# Substitutions in a nanobody against a HEPN domain-containing protein

The starting design is a nanobody modelled against the helices and an adjoining loop of a HEPN domain-containing protein. All structures and outcomes here are computed, and none is measured. Numbering is sequential along each chain.

Target: MSDELWCLWLQRAKSNLARAEFGRPAPDILYEDLCFDAQQACEKSLKALMIYFNVEVPRTHSIGYILKLIDESGKVHVPEILKEAAILTDYAVTTRYPGDWEPINEDEYKQAVSLAQEVYKWVLSIIK

Starting nanobody: QVQLQESGGGLVQPGGSLRLSCAASGFKLHRVLFSWVRQAPGEGREWVSSIIWGEGFSFYAKSVKGRFTIARDNVKNTLYLLMDSLKSDDTAVYYCAKKPLLRLGEPGSWGQGTQVTVSS

Modelled complex:
């Protein structure tokens, strides 16, 4: 993998994060969509880090699995507080389809954005 | 609302084992982080272990890693903490907590706690 590839992944992560952070400028925008963006930002940030370390990137939306692989790689220790970001997985898997799932409220949305921000910031601190 | 009830504490010798249980009820559990937290006499609360209910991803404090196992039972809606190789330092009230708002915040719900005493 070239060093440029992880830069492109970080660009995409930042774009997703910016959309999540912008909030609901129109009432038709749902927190479910913004939380999906938060999950995507987190996933792409972590995949960028895997590429940076030349670790094979899995085809998955599971944040928990990605964090496990990074930790097991021995390249860096994942801080325990960041492992809480694994809660974001469901925003790309279960909540993106209408159904009988509980609606996402503003507090849950803020939590999701905060987790994505912390993961993105952490990845930047590793990649120079 | 979410109701949490811990059980399984007791008096045990160093090197012994215990299994704590936390019965959870009140709603669907798929987007929930659950934690075990303990408080020794005169100390602040110390995070022990957490699990993401839906995904089953779990993680542990350094002080208990390799000795404690967090698990969940989707049929019984019950969280477990399996404690092996217990030490006197593990003596505390153990709480089960729901943590939908993370971090600097507090868990969304608490149980009443269960006492674990490791006599040396």
């Amino acid at each position: 993998m070239s060093d440029e590839l992880w830069c492109l992944w970080l660009q995409r992560a930042k774009s997703n994060l910016a959309r999540a952070e912008f909030g609901r400028p129109a009432p038709d925008i749902l927190y479910e969509d913004l939380c999906f963006d938060a999950q995507q930002a987190c996933e792409k940030s972590l995949k960028a880090l895997m590429i940076y370390f030349n670790v094979e990137v899995p085809r998955t939306h599971s944040i928990g699995y990605i964090l496990k692989l990074i930790d097991e790689s021995g390249k860096v220790h994942v801080p325990e507080i960041l492992k809480e970001a694994a809660i974001l997985t469901d925003y790309a898997v279960t909540t993106r389809y209408p159904g009988d799932w509980e609606p996402i409220n503003e507090d849950e949305y803020k939590q999701a954005v905060s987790l994505a921000q912390e993961v993105y910031k952490w990845v930047l601190s590793i990649i120079k | 609302q979410v109701q949490l009830q811990e059980s399984g504490g007791g008096l045990v010798q160093p090197g012994g084992s215990l299994r704590l249980s936390c019965a959870a009820s009140g709603f669907k559990l798929h987007r929930v982080l659950f934690s075990w937290v303990r408080q020794a006499p005169g100390e602040g609360r110390e995070w022990v272990s957490s699990i993401i209910w839906g995904e089953g991803f779990s993680f542990y404090a350094k002080s208990v890693k390799g000795r404690f196992t967090i698990a969940r039972d989707n049929v019984k809606n019950t969280l477990y903490l399996l404690m092996d190789s217990l030490k006197s330092d593990d003596t505390a009230v153990y709480y089960c907590a729901k943590k939908p708002l993370l971090r600097l915040g507090e868990p969304g719900s608490w149980g009443q706690g269960t006492q674990v005493t490791v006599s040396s």

In the binder's CDR1, Lys28 and Arg31 form salt bridges with target Asp100 and Glu108, respectively. In CDR2, Ile52 and Phe57 gather around target Ala86. CDR3 rests Arg103 against target Leu115. This design is the first incumbent, the best so far, from which variants are made.

## K28N and R31Y

Problem: What follows when two basic CDR1 residues become neutral?

Solution: Predicted binding is greatly reduced. The variant has no reliable pose, so its contacts are unknown. Losing the salt bridges to target Asp100 and Glu108 is a plausible cause.

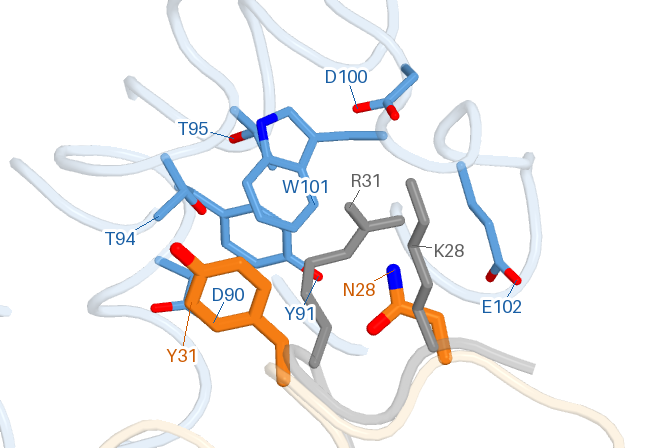
K28N and R31Y overlaid on the earlier pose near target Tyr91 and Asp100, with old side chains gray, new ones orange and target residues blue. In every panel, a dashed line is a polar contact in that particular model; the text follows the consensus of the predictions, so the two can differ.

## K99S and R103S

Problem: How do serines fare in place of two long, basic CDR3 residues?

Solution: The variant is predicted to bind more weakly. Ser103 loses arginine's contact with target Leu115, probably for lack of reach. Ser99 only grazes target Glu84, whereas Lys99 has no stable partner.

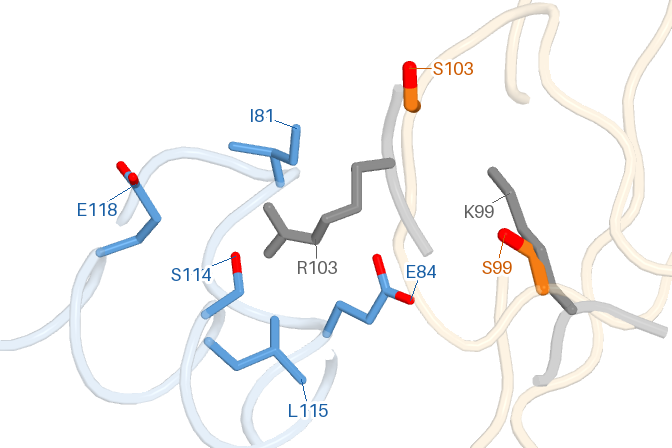
K99S and R103S beside target Glu84, Leu115 and Glu118.

## H30F and G54Y

Problem: What do phenylalanine in CDR1 and tyrosine in CDR2 change?

Solution: Predicted binding is improved, and both substitutions carry forward. Phe30 keeps histidine's contact with target Trp101 and adds Asp90. Tyr54 reaches target Val93, where glycine offers no side chain. Either ring may help by covering more surface.

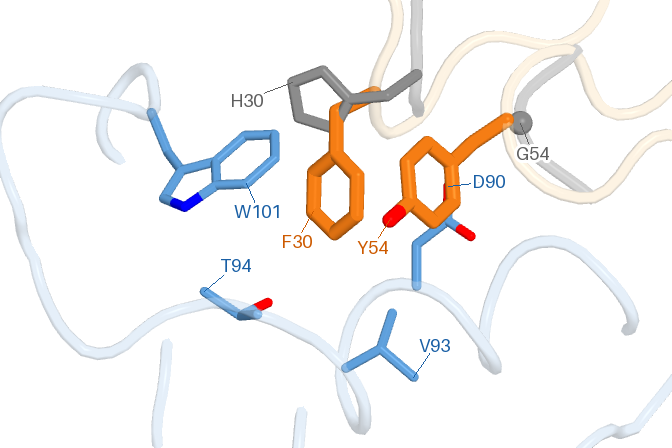
H30F and G54Y with target Asp90, Val93 and Trp101.

## F34L and R103L

Problem: How does leucine compare with a CDR1 ring and a CDR3 charge?

Solution: This variant is predicted to bind more tightly and becomes the incumbent. In the previous incumbent, Arg103 lies against target Ile81 and Leu115 and pairs with Glu118. Leu103 gives up that salt bridge and nestles against target Ile81, Leu82 and Glu118, keeping a backbone hydrogen bond to Glu84. The patch seems to suit a nonpolar side chain, though position 34, without lasting target contact in either form, could contribute indirectly.

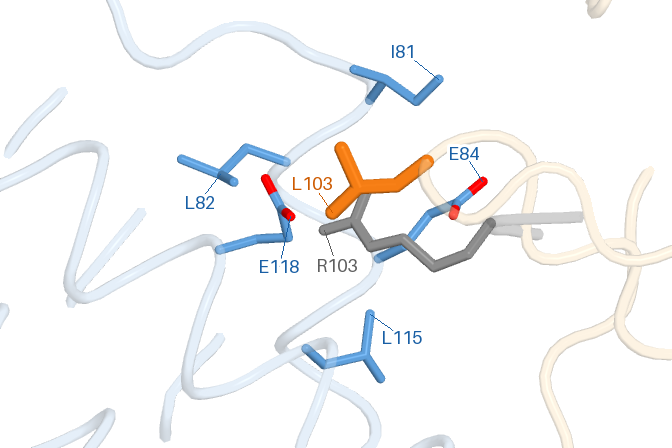
R103L among target Ile81, Leu82, Leu115 and Glu118.

## K99S and L104F

Problem: What if one CDR3 residue shrinks while another becomes aromatic?

Solution: The pair is expected to hurt badly. In the incumbent, Lys99 hydrogen-bonds to target Gln111, and Leu104 covers target Gln111, Ser114 and Leu115. Neither replacement holds a contact, suggesting a looser grip on this helix.

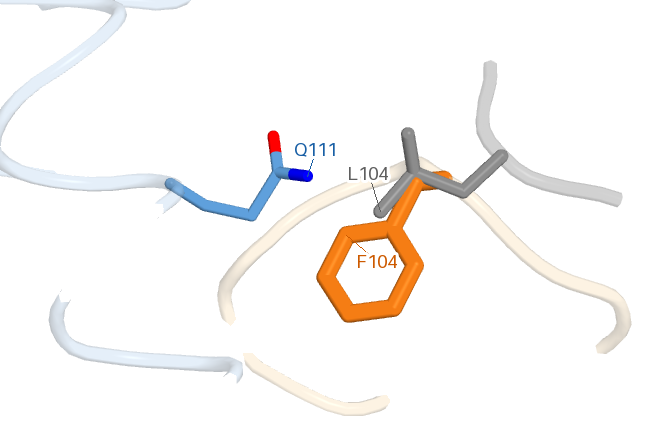
L104F near target Gln111, with the old binder superimposed on the new pose.

## Y54G and F57I

Problem: What happens when CDR2 trades two rings for glycine and isoleucine?

Solution: Predicted binding falls sharply. Gly54 loses target Val93. Ile57 keeps target Gly64 but exchanges Lys83 and Ala86 for Tyr65. The pose shifts and binder Phe30 leaves target Trp101, so the rings may help position the whole nanobody.

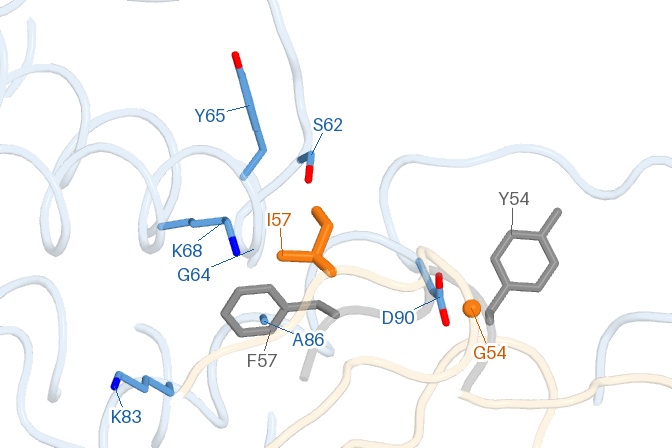
Y54G and F57I with target Gly64, Tyr65, Lys83 and Ala86.

## L33I and L104R

Problem: How do isoleucine in CDR1 and arginine in CDR3 compare with leucines?

Solution: Predicted binding is essentially unchanged, and the incumbent stays. Ile33 leaves target Glu84 and only brushes Ile87. Arg104 abandons target Gln111, Ser114 and Leu115 for a salt bridge with Glu84, which may offset the lost packing.

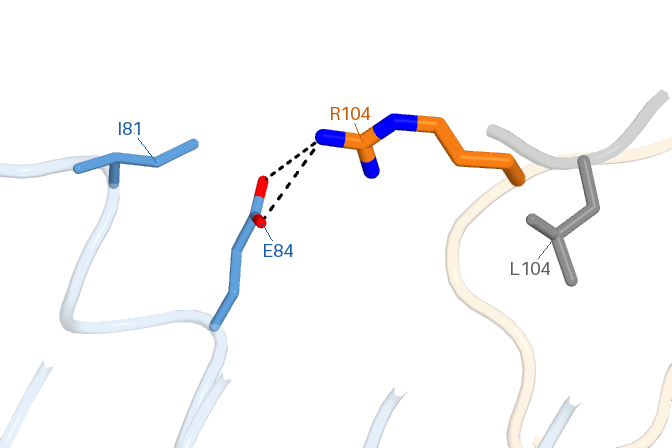
L104R near target Ile81 and Glu84, with the old binder superimposed on the new pose.

## K28Q and E55S

Problem: What comes of replacing charges in CDR1 and CDR2 with neutral polar groups?

Solution: The variant is predicted to bind more tightly, and both substitutions are kept. Lys28 touches target Glu102 and hydrogen-bonds to the backbone of Asp100. Gln28 bonds to the target's Glu102 backbone instead and adds packing against Trp101, so an amide may suit this loop. Ser55 drops glutamate's contacts with target Ser62 and Thr89, which appear dispensable here. Binder Tyr54 also gains target Trp101.

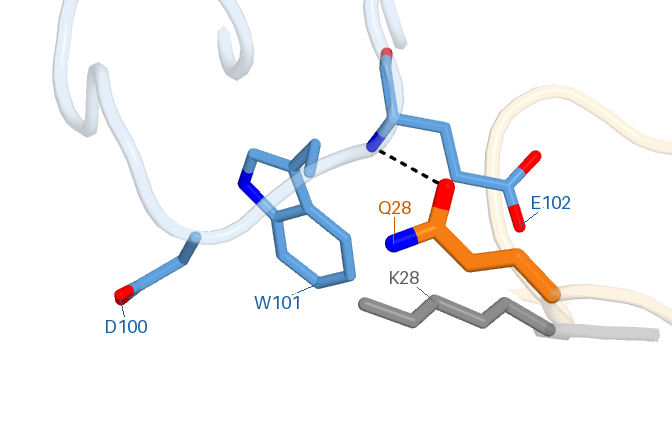
K28Q beside target Asp100, Trp101 and Glu102.

## L101V and L104Y

Problem: What if one CDR3 leucine gets smaller and another larger?

Solution: Predicted binding is much reduced. Leu101 rests on target Glu84 and Gln111, while the shorter valine only skims Glu84. Tyr104 hydrogen-bonds to target Ser114 but loses leucine's packing, apparently a poor exchange. Binder Leu103 also loses target Leu82.

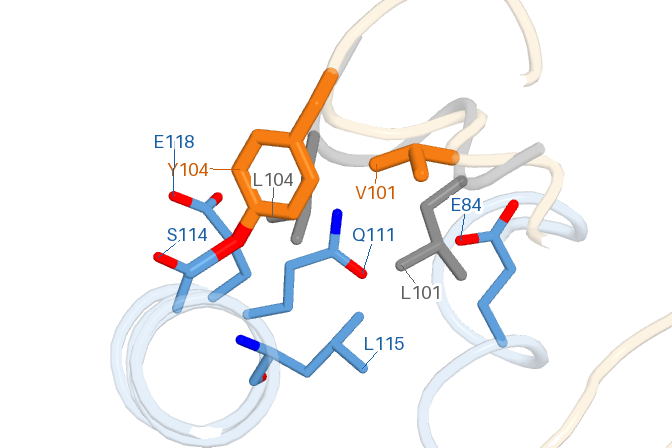
L101V and L104Y with target Glu84, Gln111 and Ser114.

## V32W and E106Y

Problem: How do large aromatics fare at these CDR1 and CDR3 positions?

Solution: Together they are expected to hurt greatly. Val32 lightly touches target Ile87 and Asp90, whereas Trp32 meets target Glu108. Tyr106 stays against target Gln111 without glutamate's hydrogen bond. Binder Phe30 loses target Asp90 and Val93, perhaps because the added bulk displaces CDR1.

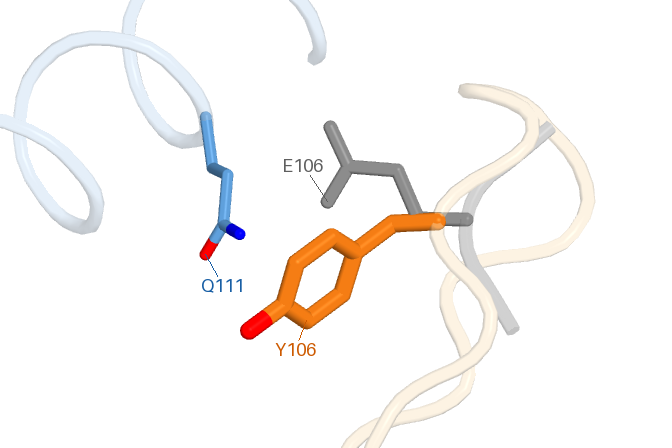
E106Y beside target Gln111.

## Q28T and Y54S

Problem: What do small hydroxyl side chains do in CDR1 and CDR2?

Solution: The variant is predicted to bind far more weakly. Thr28 retains only a glancing contact with target Glu102. Ser54 hydrogen-bonds to target Asp90 but gives up Val93 and Trp101. Both may be too short to cover the surface around target Trp101.

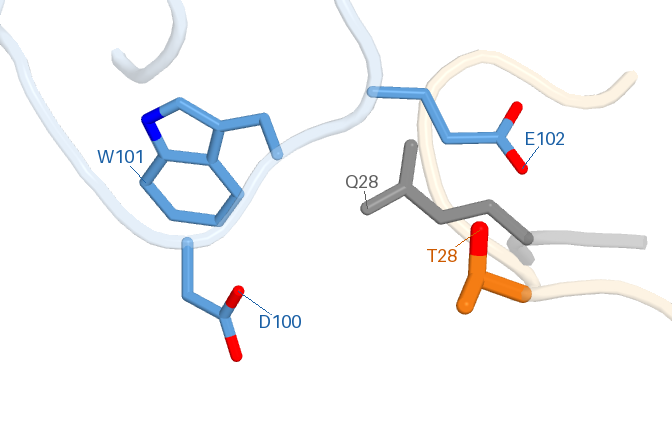
Q28T near target Asp100, Trp101 and Glu102.

## F30G and E106S

Problem: What is the effect of trimming a CDR1 ring and a CDR3 acid?

Solution: Predicted binding drops steeply. Gly30 has none of phenylalanine's packing against target Asp90, Val93 and Trp101, and Ser106 loses target Gln111. Binder Gln28 and Arg31 also shed contacts, suggesting that the ring supports its neighbours.

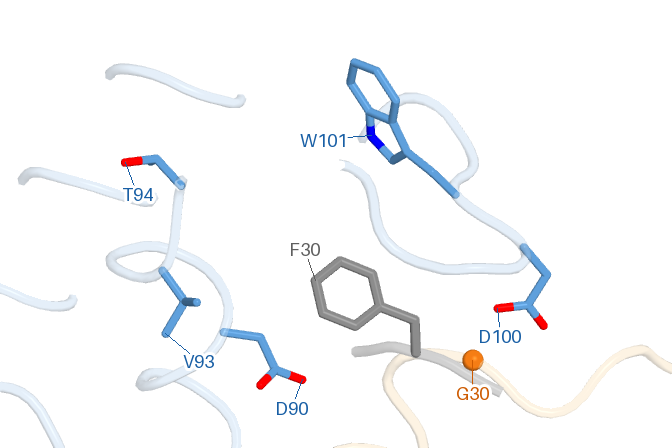
F30G with target Asp90, Val93 and Trp101.

## Q28T and I52T

Problem: How does threonine serve in both CDR1 and CDR2?

Solution: Much weaker binding is predicted. Thr28 loses target Trp101 and Glu102, scarcely reaching Asp100. Thr52 keeps target Ile87 but loses Ala86, and the pose moves. A smaller, polar residue probably matches this nonpolar patch less well, though its effect is not isolated.

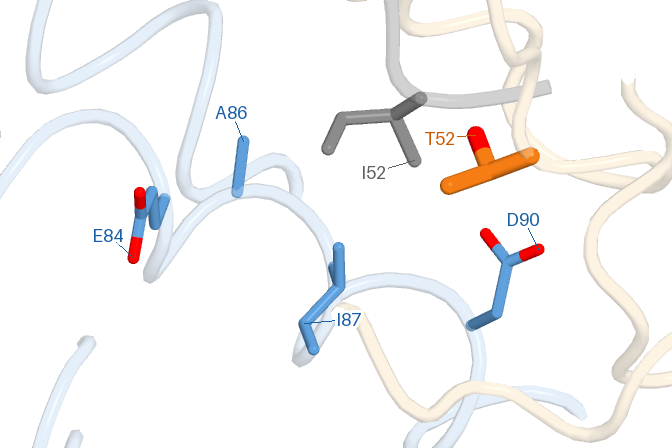
I52T beside target Ala86 and Ile87.

## L101H and L104F

Problem: What happens when rings replace two CDR3 leucines?

Solution: Predicted binding is reduced. His101 keeps leucine's partners, target Glu84 and Gln111, and adds hydrogen bonds to both, so its contacts alone do not explain the result. Phe104 retains only target Ser114, and binder Lys99 and Glu106 lose their hydrogen bonds to target Gln111. These losses may outweigh the gains.

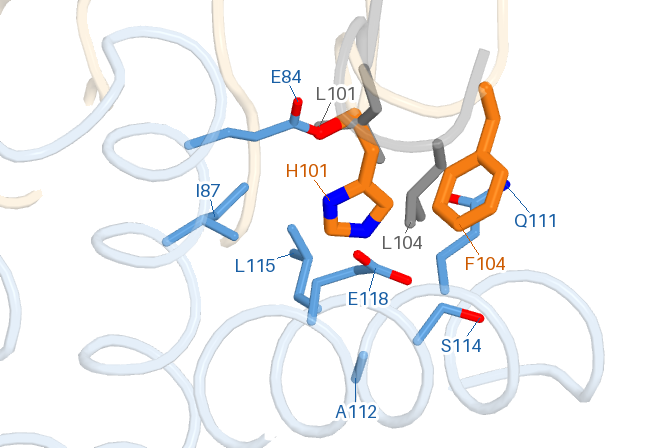
L101H and L104F among target Glu84, Gln111, Ser114 and Leu115.

## L33H and L103R

Problem: What if histidine enters CDR1 and arginine returns to CDR3?

Solution: This variant is predicted to bind far more weakly. His33 loses target Glu84 and just grazes Ile87. Arg103 restores the salt bridge to target Glu118 but forfeits Leu82 and Leu115, again suggesting that nonpolar packing matters more here. Binder Phe57 and Phe59 lose contacts too.

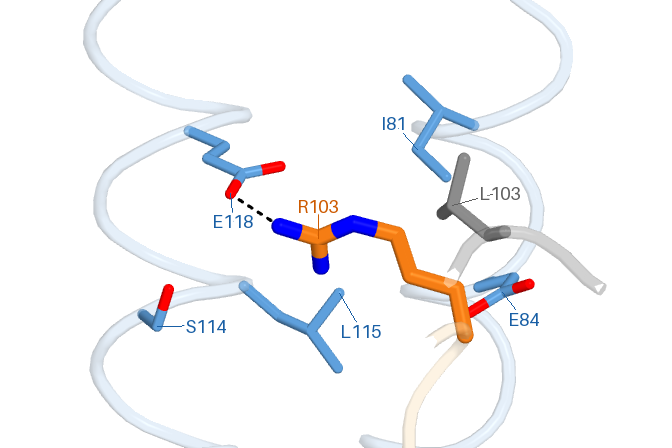
L103R near target Ile81, Glu84 and Glu118, with the old binder superimposed on the new pose.

## H30F, G54Y, F34L, R103L, K28Q and E55S together

The best design carries these six substitutions. It is predicted to bind far more tightly than the start, with a confidently modelled interface.

Final nanobody: QVQLQESGGGLVQPGGSLRLSCAASGFQLFRVLLSWVRQAPGEGREWVSSIIWYSGFSFYAKSVKGRFTIARDNVKNTLYLLMDSLKSDDTAVYYCAKKPLLLLGEPGSWGQGTQVTVSS

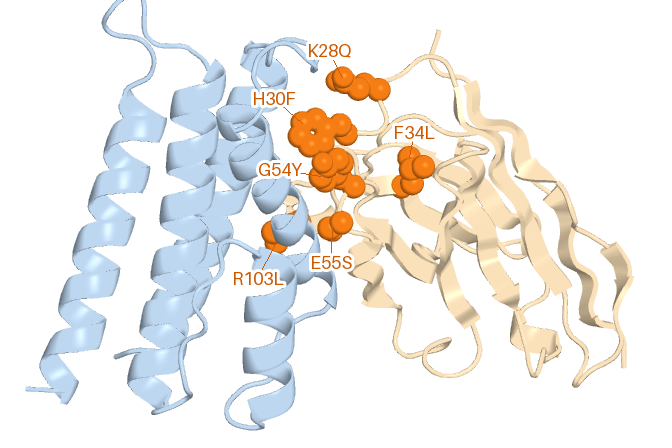
The final complex, with the target pale blue, the binder pale orange and the substituted side chains as orange spheres.

## What this target wants

Because substitutions come in pairs, preferences at single positions are inferences. Around target Val93 and Trp101, the predictions favor aromatics at binder positions 30 and 54 and glutamine at 28, with binder Arg31 pairing with target Glu108. Near target Ala86, they favor the binder's hydrophobic Ile52 and Phe57.

In CDR3, they favor Leu103 against target Ile81, Leu82 and Leu115, flanked by leucines at binder positions 101 and 104, although Arg104 is tolerated alongside L33I. Binder Lys99 and Glu106 supply long polar side chains that hydrogen-bond to target Gln111.

The predictions disfavor shrinking these packing residues, placing aromatics at binder position 104, and combining bulky rings at 32 and 106. A new hydrogen bond or salt bridge seldom makes up for the packing lost with it.